# Side-chain replacements in a minibinder against a DUF4143 domain-containing protein

The target is a bacterial DUF4143 domain-containing protein.

Target sequence: MFILVKKMYLNELVNSYLYKDILEIDGIRKSSTINKLLKLLAFVLIPLTGYSRNLRKEISKKARYYFYDLGVRNALINQFNPLSLRNDVGDLWENYIVLERIKKQAYKHIFSSNYFWRTYSQQEIDWVEERDGKLYGYEIKWNSKAVVKQPTEWAALYKNTEFSCINPENYLDLIT

Starting binder sequence: EPPPFTREEAREILVRFMEIYQGAGKDKRETIRRLREEAEEAGSEDLYLLFLALFLIKLFLDNQ

Co-folded model of the target and the binder:
């Protein structure tokens, strides 16, 4: 189920517009070749789906993608400047936290279903864990001084939830 | 099932991919042509597929 859902999202990425050009040029049509391509994409990308129990308010159709290897990410965006000179540090930080949290979940046997959360009214939570009958929302911020409030629609839609902000001053408990 | 390339090999392939991508002027057809030529000279269909995976990811990133 989990592996199949990831394959479906990666296949959507392949099919959505870029894949047509490649298929037309190279004539790749064998399912075994397509499956090899999907396995290679799954080696590089972590897809994340949107949490939703109310499809009228919550966005769940598109995946977000994180990298398993930040060096690969940096090379593909051609960004090797020091952190003080970058304009994508927040995205890099978010990817790092997501990657390290997934590693901790595996090593510590934390059984969790992982999501993002976003509404059509543009409220969002970067990382959501559904575990032990409870929802845990985590907003991920590079700036430790950012003021982060729990989204009002989150509190209204779900009971038995927690919300917190993860930043460079408090992140260690989440990832170690 | 093990991946067809080590992490060190994959880093070298990534560098080569970026060189080809930049040299092709971001033209999709020219990029694919050059990636195919590189893989054919190496005799490696697995190299070509990794190149294609990297190209798809690069185009996805450029469209965000």
């Amino acid at each position: 189920m989990f592996i199949l859902v990831k394959k479906m999202y990666l296949n959507e990425l392949v099919n959505s517009y870029l894949y047509k050009d490649i298929l037309e040029i190279d004539g790749i049509r064998k399912s075994s070749t397509i499956n090899k391509l999907l396995k290679l994409l799954a080696f590089v990308l972590i897809p994340l789906t949107g949490y939703s129990r109310n499809l009228r308010k919550e966005i769940s159709k598109k995946a977000r993608y994180y990298f398993y290897d930040l060096g690969v990410r940096n090379a593909l965006i051609n960004q090797f400047n020091p952190l003080s000179l970058r304009n994508d540090v927040g995205d890099l930080w978010e990817n790092y936290i997501v990657l390290e949290r997934i590693k901790k979940q595996a090593y510590k046997h934390i059984f969790s279903s992982n999501y993002f959360w976003r509404t059509y009214s543009q409220q969002e939570i970067d990382w959501v864990e559904e575990r032990d009958g409870k929802l845990y929302g985590y907003e991920i911020k590079w700036n430790s001084k950012a003021v982060v409030k729990q989204p009002t629609e989150w509190a209204a839609l779900y009971k038995n939830t927690e919300f917190s902000c993860i930043n460079p001053e408090n992140y260690l408990d989440l990832i170690t | 099932e093990p991946p067809p390339f080590t992490r060190e090999e994959a880093r070298e392939i990534l560098v080569r991919f970026m060189e080809i991508y930049q040299g092709a002027g971001k033209d999709k057809r020219e990029t694919i042509r050059r990636l195919r030529e590189e893989a054919e000279e190496a005799g490696s269909e697995d190299l070509y597929l990794l190149f294609l995976a990297l190209f798809l990811i690069k185009l996805f990133l450029d469209n965000q």

All structures and binding changes described here are computational predictions, not laboratory measurements.

## Trial 1: R29I and R36H

Together, R29I and R36H in binder helix 2 are predicted to leave binding about unchanged, and the starting design remains the reference. Ile29 only grazes target Ile25, against which Arg29 rests, and His36 gives up the salt bridge from Arg36 to target Asp26. Neither arginine appears essential.

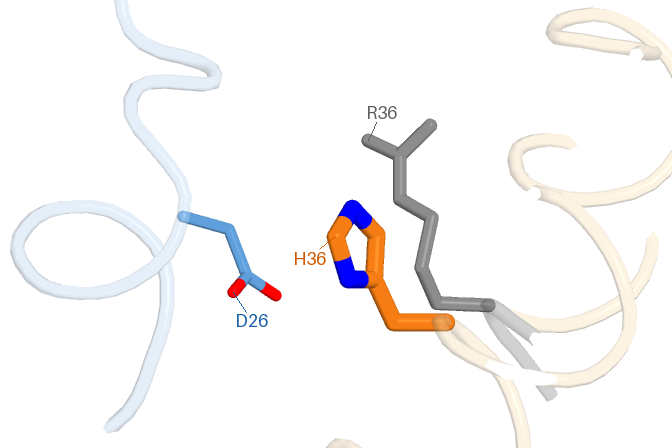
R36H beside target Asp26, with the old side chain in gray, the new one in orange and the target in blue. The close-ups each come from a single predicted structure, whose polar contacts are dashed; the text follows the consensus of the predictions, so the two can differ.

## Trial 2: R7Y

The helix 1 replacement R7Y is predicted to be tolerated without benefit and is not kept. Arg7 forms a salt bridge with target Asp69, whereas Tyr7 hardly reaches it, suggesting that this charge pair contributes little.

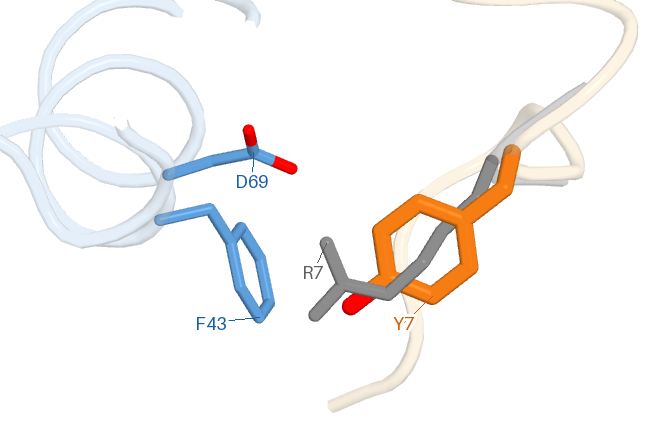
R7Y with target Phe43 and Asp69.

## Trial 3: L52F

L52F, in helix 3, scores level with the reference and is not adopted. Leu52 contacts target Ile22, and the larger ring also reaches target Leu23, Ile28 and Leu37. Other binder residues both gain and lose contacts, and the broader packing brings no net advantage.

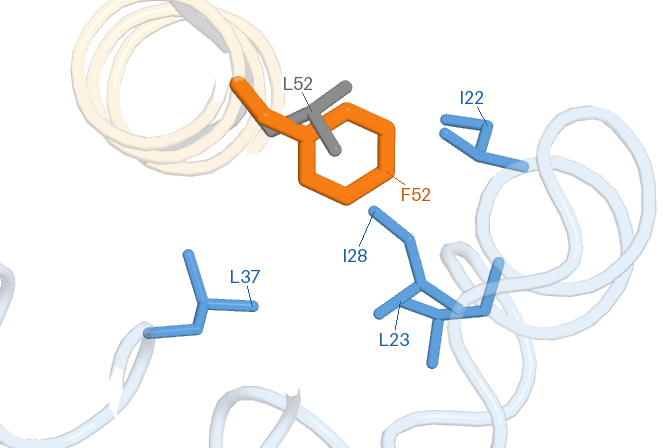
L52F among target Ile22, Leu23, Ile28 and Leu37.

## Trial 4: K58D

K58D, in helix 3, is predicted to diminish binding sharply and is rejected. Lys58 lies against target Leu76 and hydrogen-bonds to its backbone. The variant cannot be placed reliably on the target, so its contacts are unknown. A short, negatively charged side chain may be poorly suited to sit beside a leucine and a backbone carbonyl.

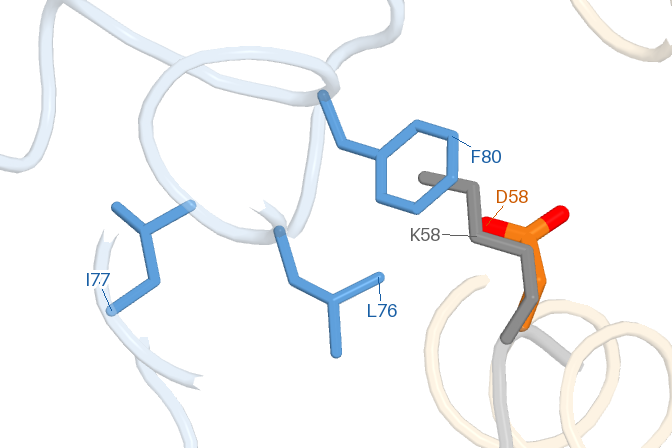
K58D with target Leu76, Ile77 and Phe80.

## Trial 5: L54W

L54W, in helix 3, is predicted to boost binding, and the variant becomes the reference. Leu54 touches only target Leu76, while Trp54 also covers target Val44, Tyr68 and Val72. The large indole plausibly buries more of this nonpolar surface. Binder Arg7 also gains a hydrogen bond to the backbone of target Phe43, although binder Phe17 and Met18 lose contact with target Leu76.

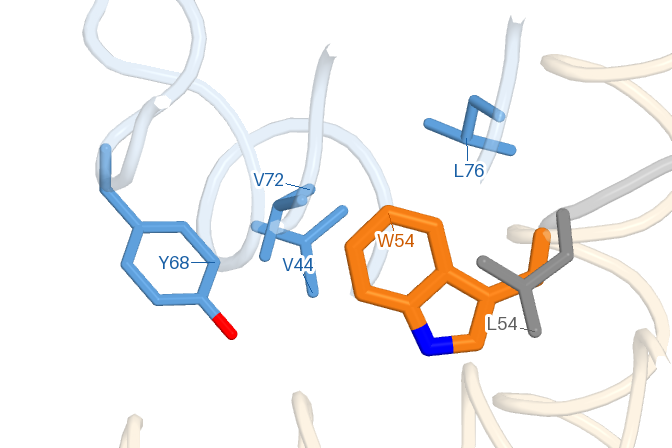
L54W with target Val44, Tyr68, Val72 and Leu76.

## Trial 6: F60M

Near the end of helix 3, F60M is predicted to be advantageous and is carried forward. Phe60 contacts target Leu13, and Met60 keeps that partner while adding target Tyr17 and Tyr65. A flexible chain may fit among these residues better than a rigid ring.

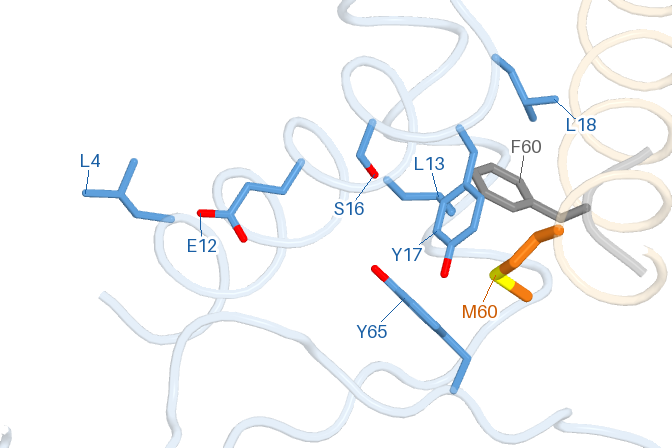
F60M with surrounding target residues, including Leu13, Tyr17 and Tyr65.

## Trial 7: F55V

The helix 3 replacement F55V is far inferior by the score and is discarded. Phe55 rests on target Ile22, whereas Val55 meets target Leu18. Binder Glu45 loses its salt bridge to target Lys36, and binder Lys58 loses both its hydrogen bond and its packing with target Leu76. Valine, which is small, β-branched and a poor helix former, may alter how the whole helix sits.

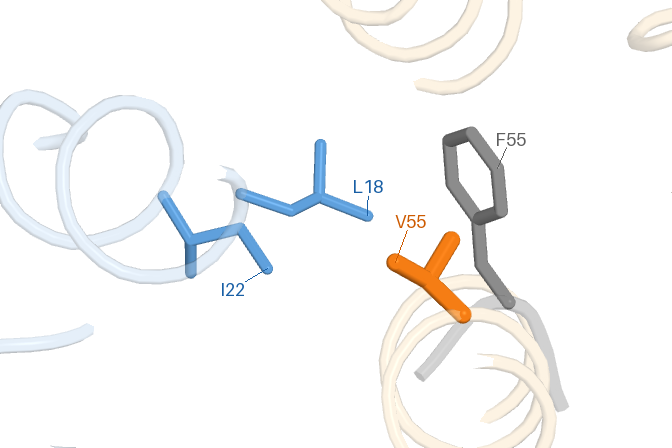
F55V with target Leu18 and Ile22.

## Trial 8: L49F and K58W

Combining L49F and K58W in helix 3 is predicted to be severely damaging, so the reference stands. Phe49 retains the contacts of Leu49 with target Thr33 and Lys36. Trp58 spreads over target Leu76, Gln79 and Phe80 but lacks the lysine's hydrogen bond to the target backbone. One or both rings may be too bulky, though their effects cannot be separated.

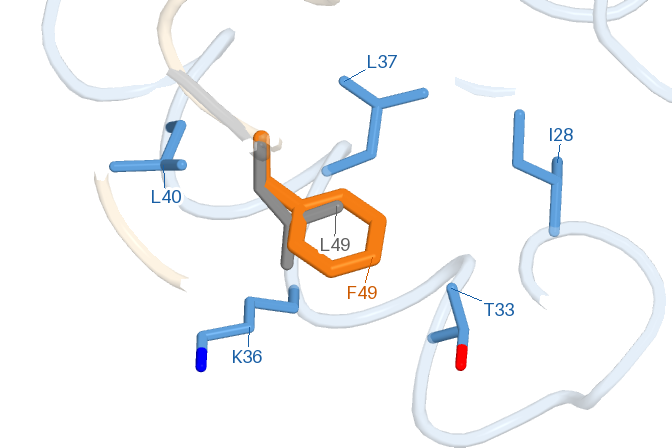
L49F with target Ile28, Thr33, Lys36, Leu37 and Leu40.

## Trial 9: L14A and L56I

L14A in helix 1 and L56I in helix 3 are jointly predicted to boost binding, and both enter the reference. Leu14 lies against target Val72, Ala75 and Leu76, a surface that Ala14 only skims. Position 56 keeps target Leu18 and exchanges target Leu37 for Leu13 and Tyr17. Binder Phe17 regains target Leu76, and binder Leu59 reaches target Tyr17. Better packing around that tyrosine may contribute, but neither replacement can be credited alone.

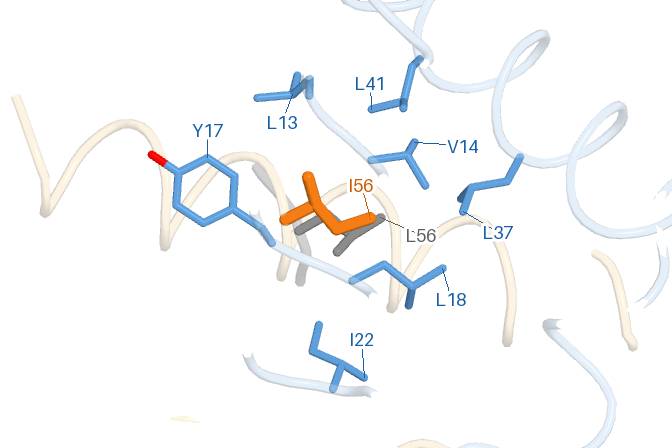
L56I with nearby target residues, including Leu13, Tyr17, Leu18 and Leu37.

## Trial 10: W54L and F55L

The adjacent replacements W54L and F55L give a design that is superior by the score and becomes the reference. Restored to leucine, position 54 keeps target Leu76 but releases target Val44 and Val72. Leu55 loses the phenylalanine's contact with target Ile22 and just brushes target Leu18.

These local losses do not explain the improvement. Elsewhere, binder Phe5, Arg7 and Ala10 gain packing with target Leu40, Asp69 and Phe43, respectively, so the smaller pair may let the binder's N-terminal region settle more closely.

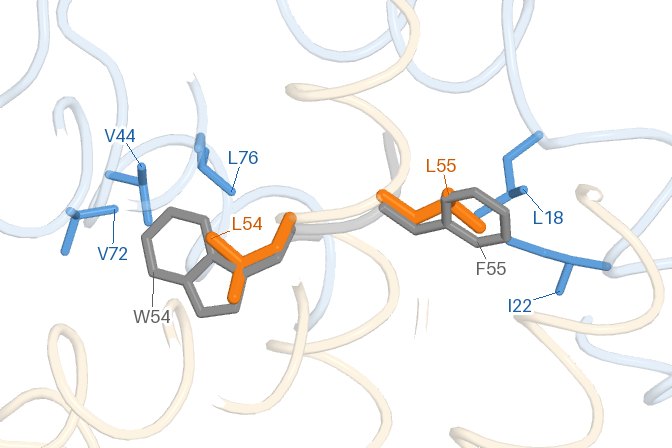
W54L and F55L with target Leu18, Ile22, Val44, Val72 and Leu76.

## Trial 11: E1Q and P3S

In the N-terminal loop, E1Q with P3S is predicted to be neutral, and neither is retained. Glu1 makes marginal contact with target Lys39, and Gln1 has no stable partner. Ser3 sits against target Phe43 as Pro3 does, leaving the interface much the same.

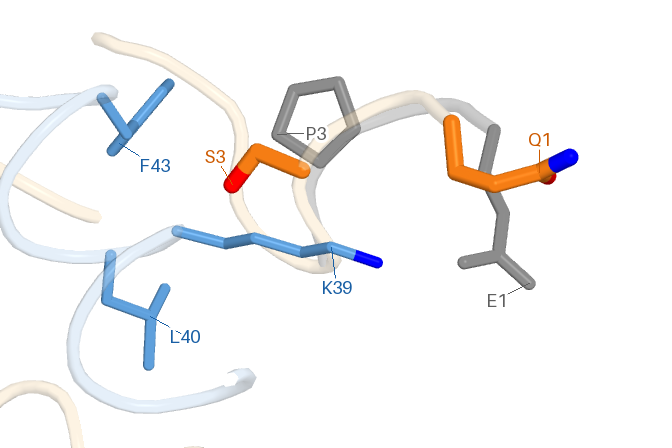
E1Q and P3S with target Lys39, Leu40 and Phe43.

## Trial 12: E1D

E1D makes no appreciable difference to predicted binding and is not kept. The shorter acid loses the glancing contact with target Lys39, consistent with a terminal residue that contributes little.

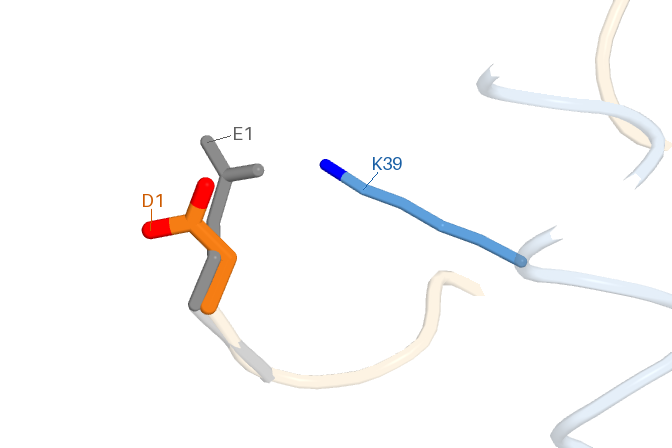
E1D with target Lys39.

## Trial 13: I57L

I57L, in helix 3, is predicted to diminish binding, and the reference keeps isoleucine. Both isomers contact target Leu41, Val44 and Leu45, but only Ile57 also reaches target Phe67 and Leu76. Because their size and hydrophobicity are similar, this pocket appears to select for side-chain shape.

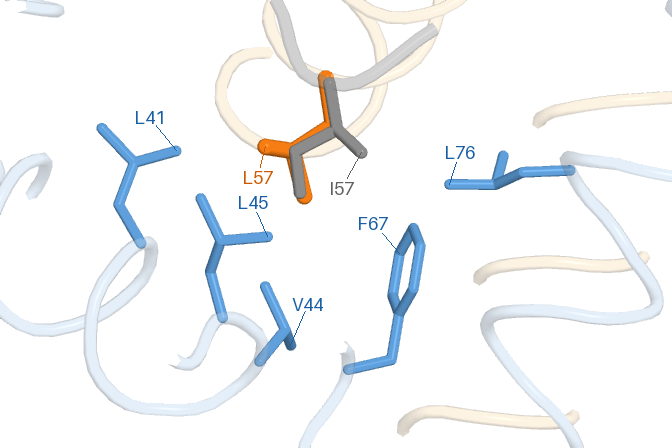
I57L among target Leu41, Val44, Leu45, Phe67 and Leu76.

## Trial 14: F5L and A53L

Pairing F5L in the N-terminal loop with A53L in helix 3 is predicted to be strongly damaging, and both are dropped. Leu5 loses the contact of Phe5 with target Leu40. Leu53 adds target Val44 to the alanine's partners, Leu40 and Leu41. Binder Arg7 gains a salt bridge to target Asp69 but detaches from target Phe43 and Tyr68. Extra bulk at position 53 may wedge the surfaces apart, although F5L could also be responsible.

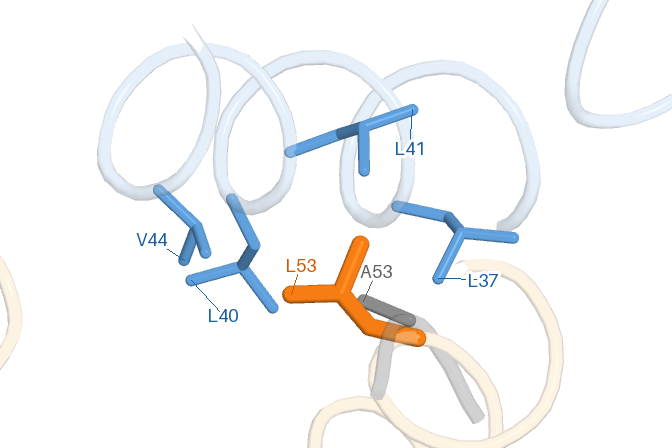
A53L with target Leu37, Leu40, Leu41 and Val44.

## Trial 15: L49I

L49I is predicted to be tolerated but does not displace the reference. Ile49 keeps target Lys36 and trades target Thr33 for Leu37 and Leu40. Meanwhile binder Phe5 loses target Leu40, so the gains and losses may cancel.

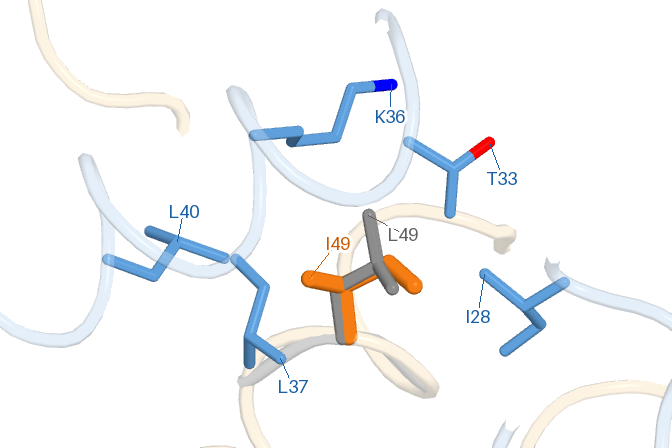
L49I with target Ile28, Thr33, Lys36, Leu37 and Leu40.

## Trial 16: K58M

By the score, K58M is about equal to the reference, which retains lysine. Met58 packs against target Leu76 instead of hydrogen-bonding to its backbone. That bond and the positive charge therefore seem dispensable, and a slender, flexible chain may be what distinguishes lysine and methionine from aspartate and tryptophan here.

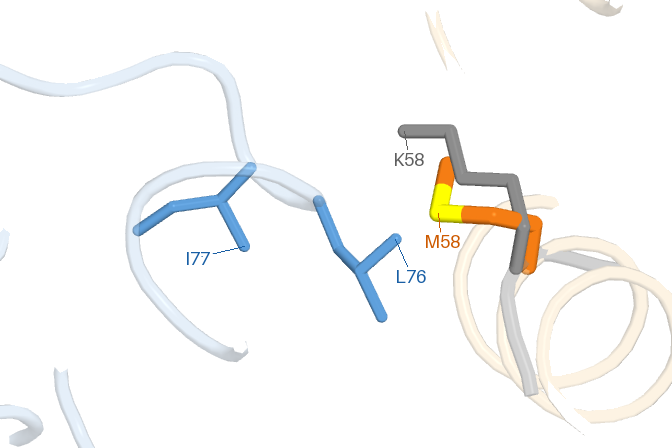
K58M with target Leu76 and Ile77.

## Trial 17: R7Y

Applied to the current reference, R7Y is again predicted to be neutral and is not adopted. Like Arg7, Tyr7 hydrogen-bonds to the backbone of target Phe43 and lies against target Phe43, Tyr68 and Asp69. Either large side chain can apparently supply both the donor and the packing surface.

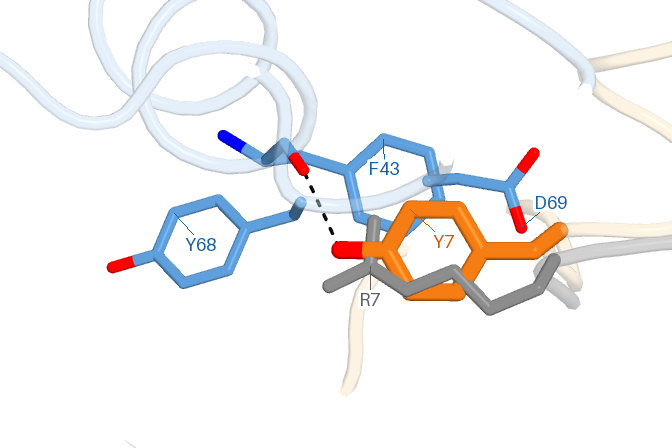
R7Y with target Phe43, Tyr68 and Asp69.

## The resulting design and the target's preferences

The best design is the reference established in trial 10. It carries L14A, F55L, L56I and F60M, is far superior to the starting design by the score, and has a confidently predicted interface.

Final binder sequence: EPPPFTREEAREIAVRFMEIYQGAGKDKRETIRRLREEAEEAGSEDLYLLFLALLIIKLMLDNQ

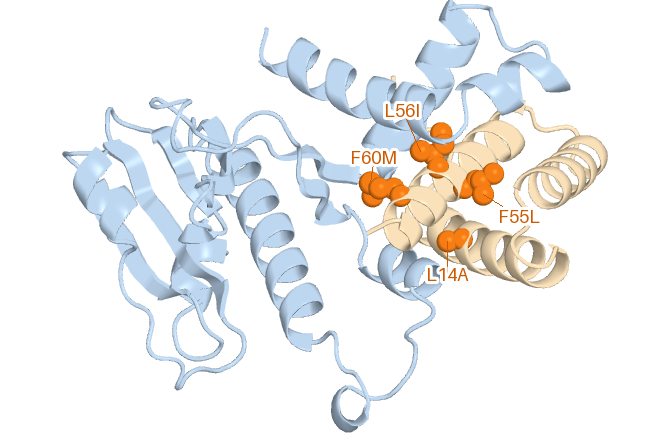
The final complex, with the target in pale blue, the binder in pale orange and side chains that differ from the start as orange spheres.

The predictions favor a binder whose helix 3 lays well-fitted, mostly aliphatic side chains on the target's nonpolar surface. Isoleucine is preferred to leucine at binder position 57, which faces target Leu41, Val44, Leu45, Phe67 and Leu76. Methionine is preferred to phenylalanine at position 60, where it joins binder Ile56 against target Leu13 and Tyr17. Binder Ala14 with Ile56, and Leu54 with Leu55, are supported only as pairs, and tryptophan at 54 helps in an earlier design that retains Phe55.

Around this core, the predictions accept lysine or methionine at binder position 58, leucine or isoleucine at 49, and arginine or tyrosine at 7. Positions 1, 3, 29 and 36 are insensitive to the replacements tried. The predictions strongly disfavor aspartate at 58 and valine at 55. On the less direct evidence of paired replacements, they also favor keeping binder Phe5 and the small Ala53, and avoiding the combination of aromatic residues at 49 and 58.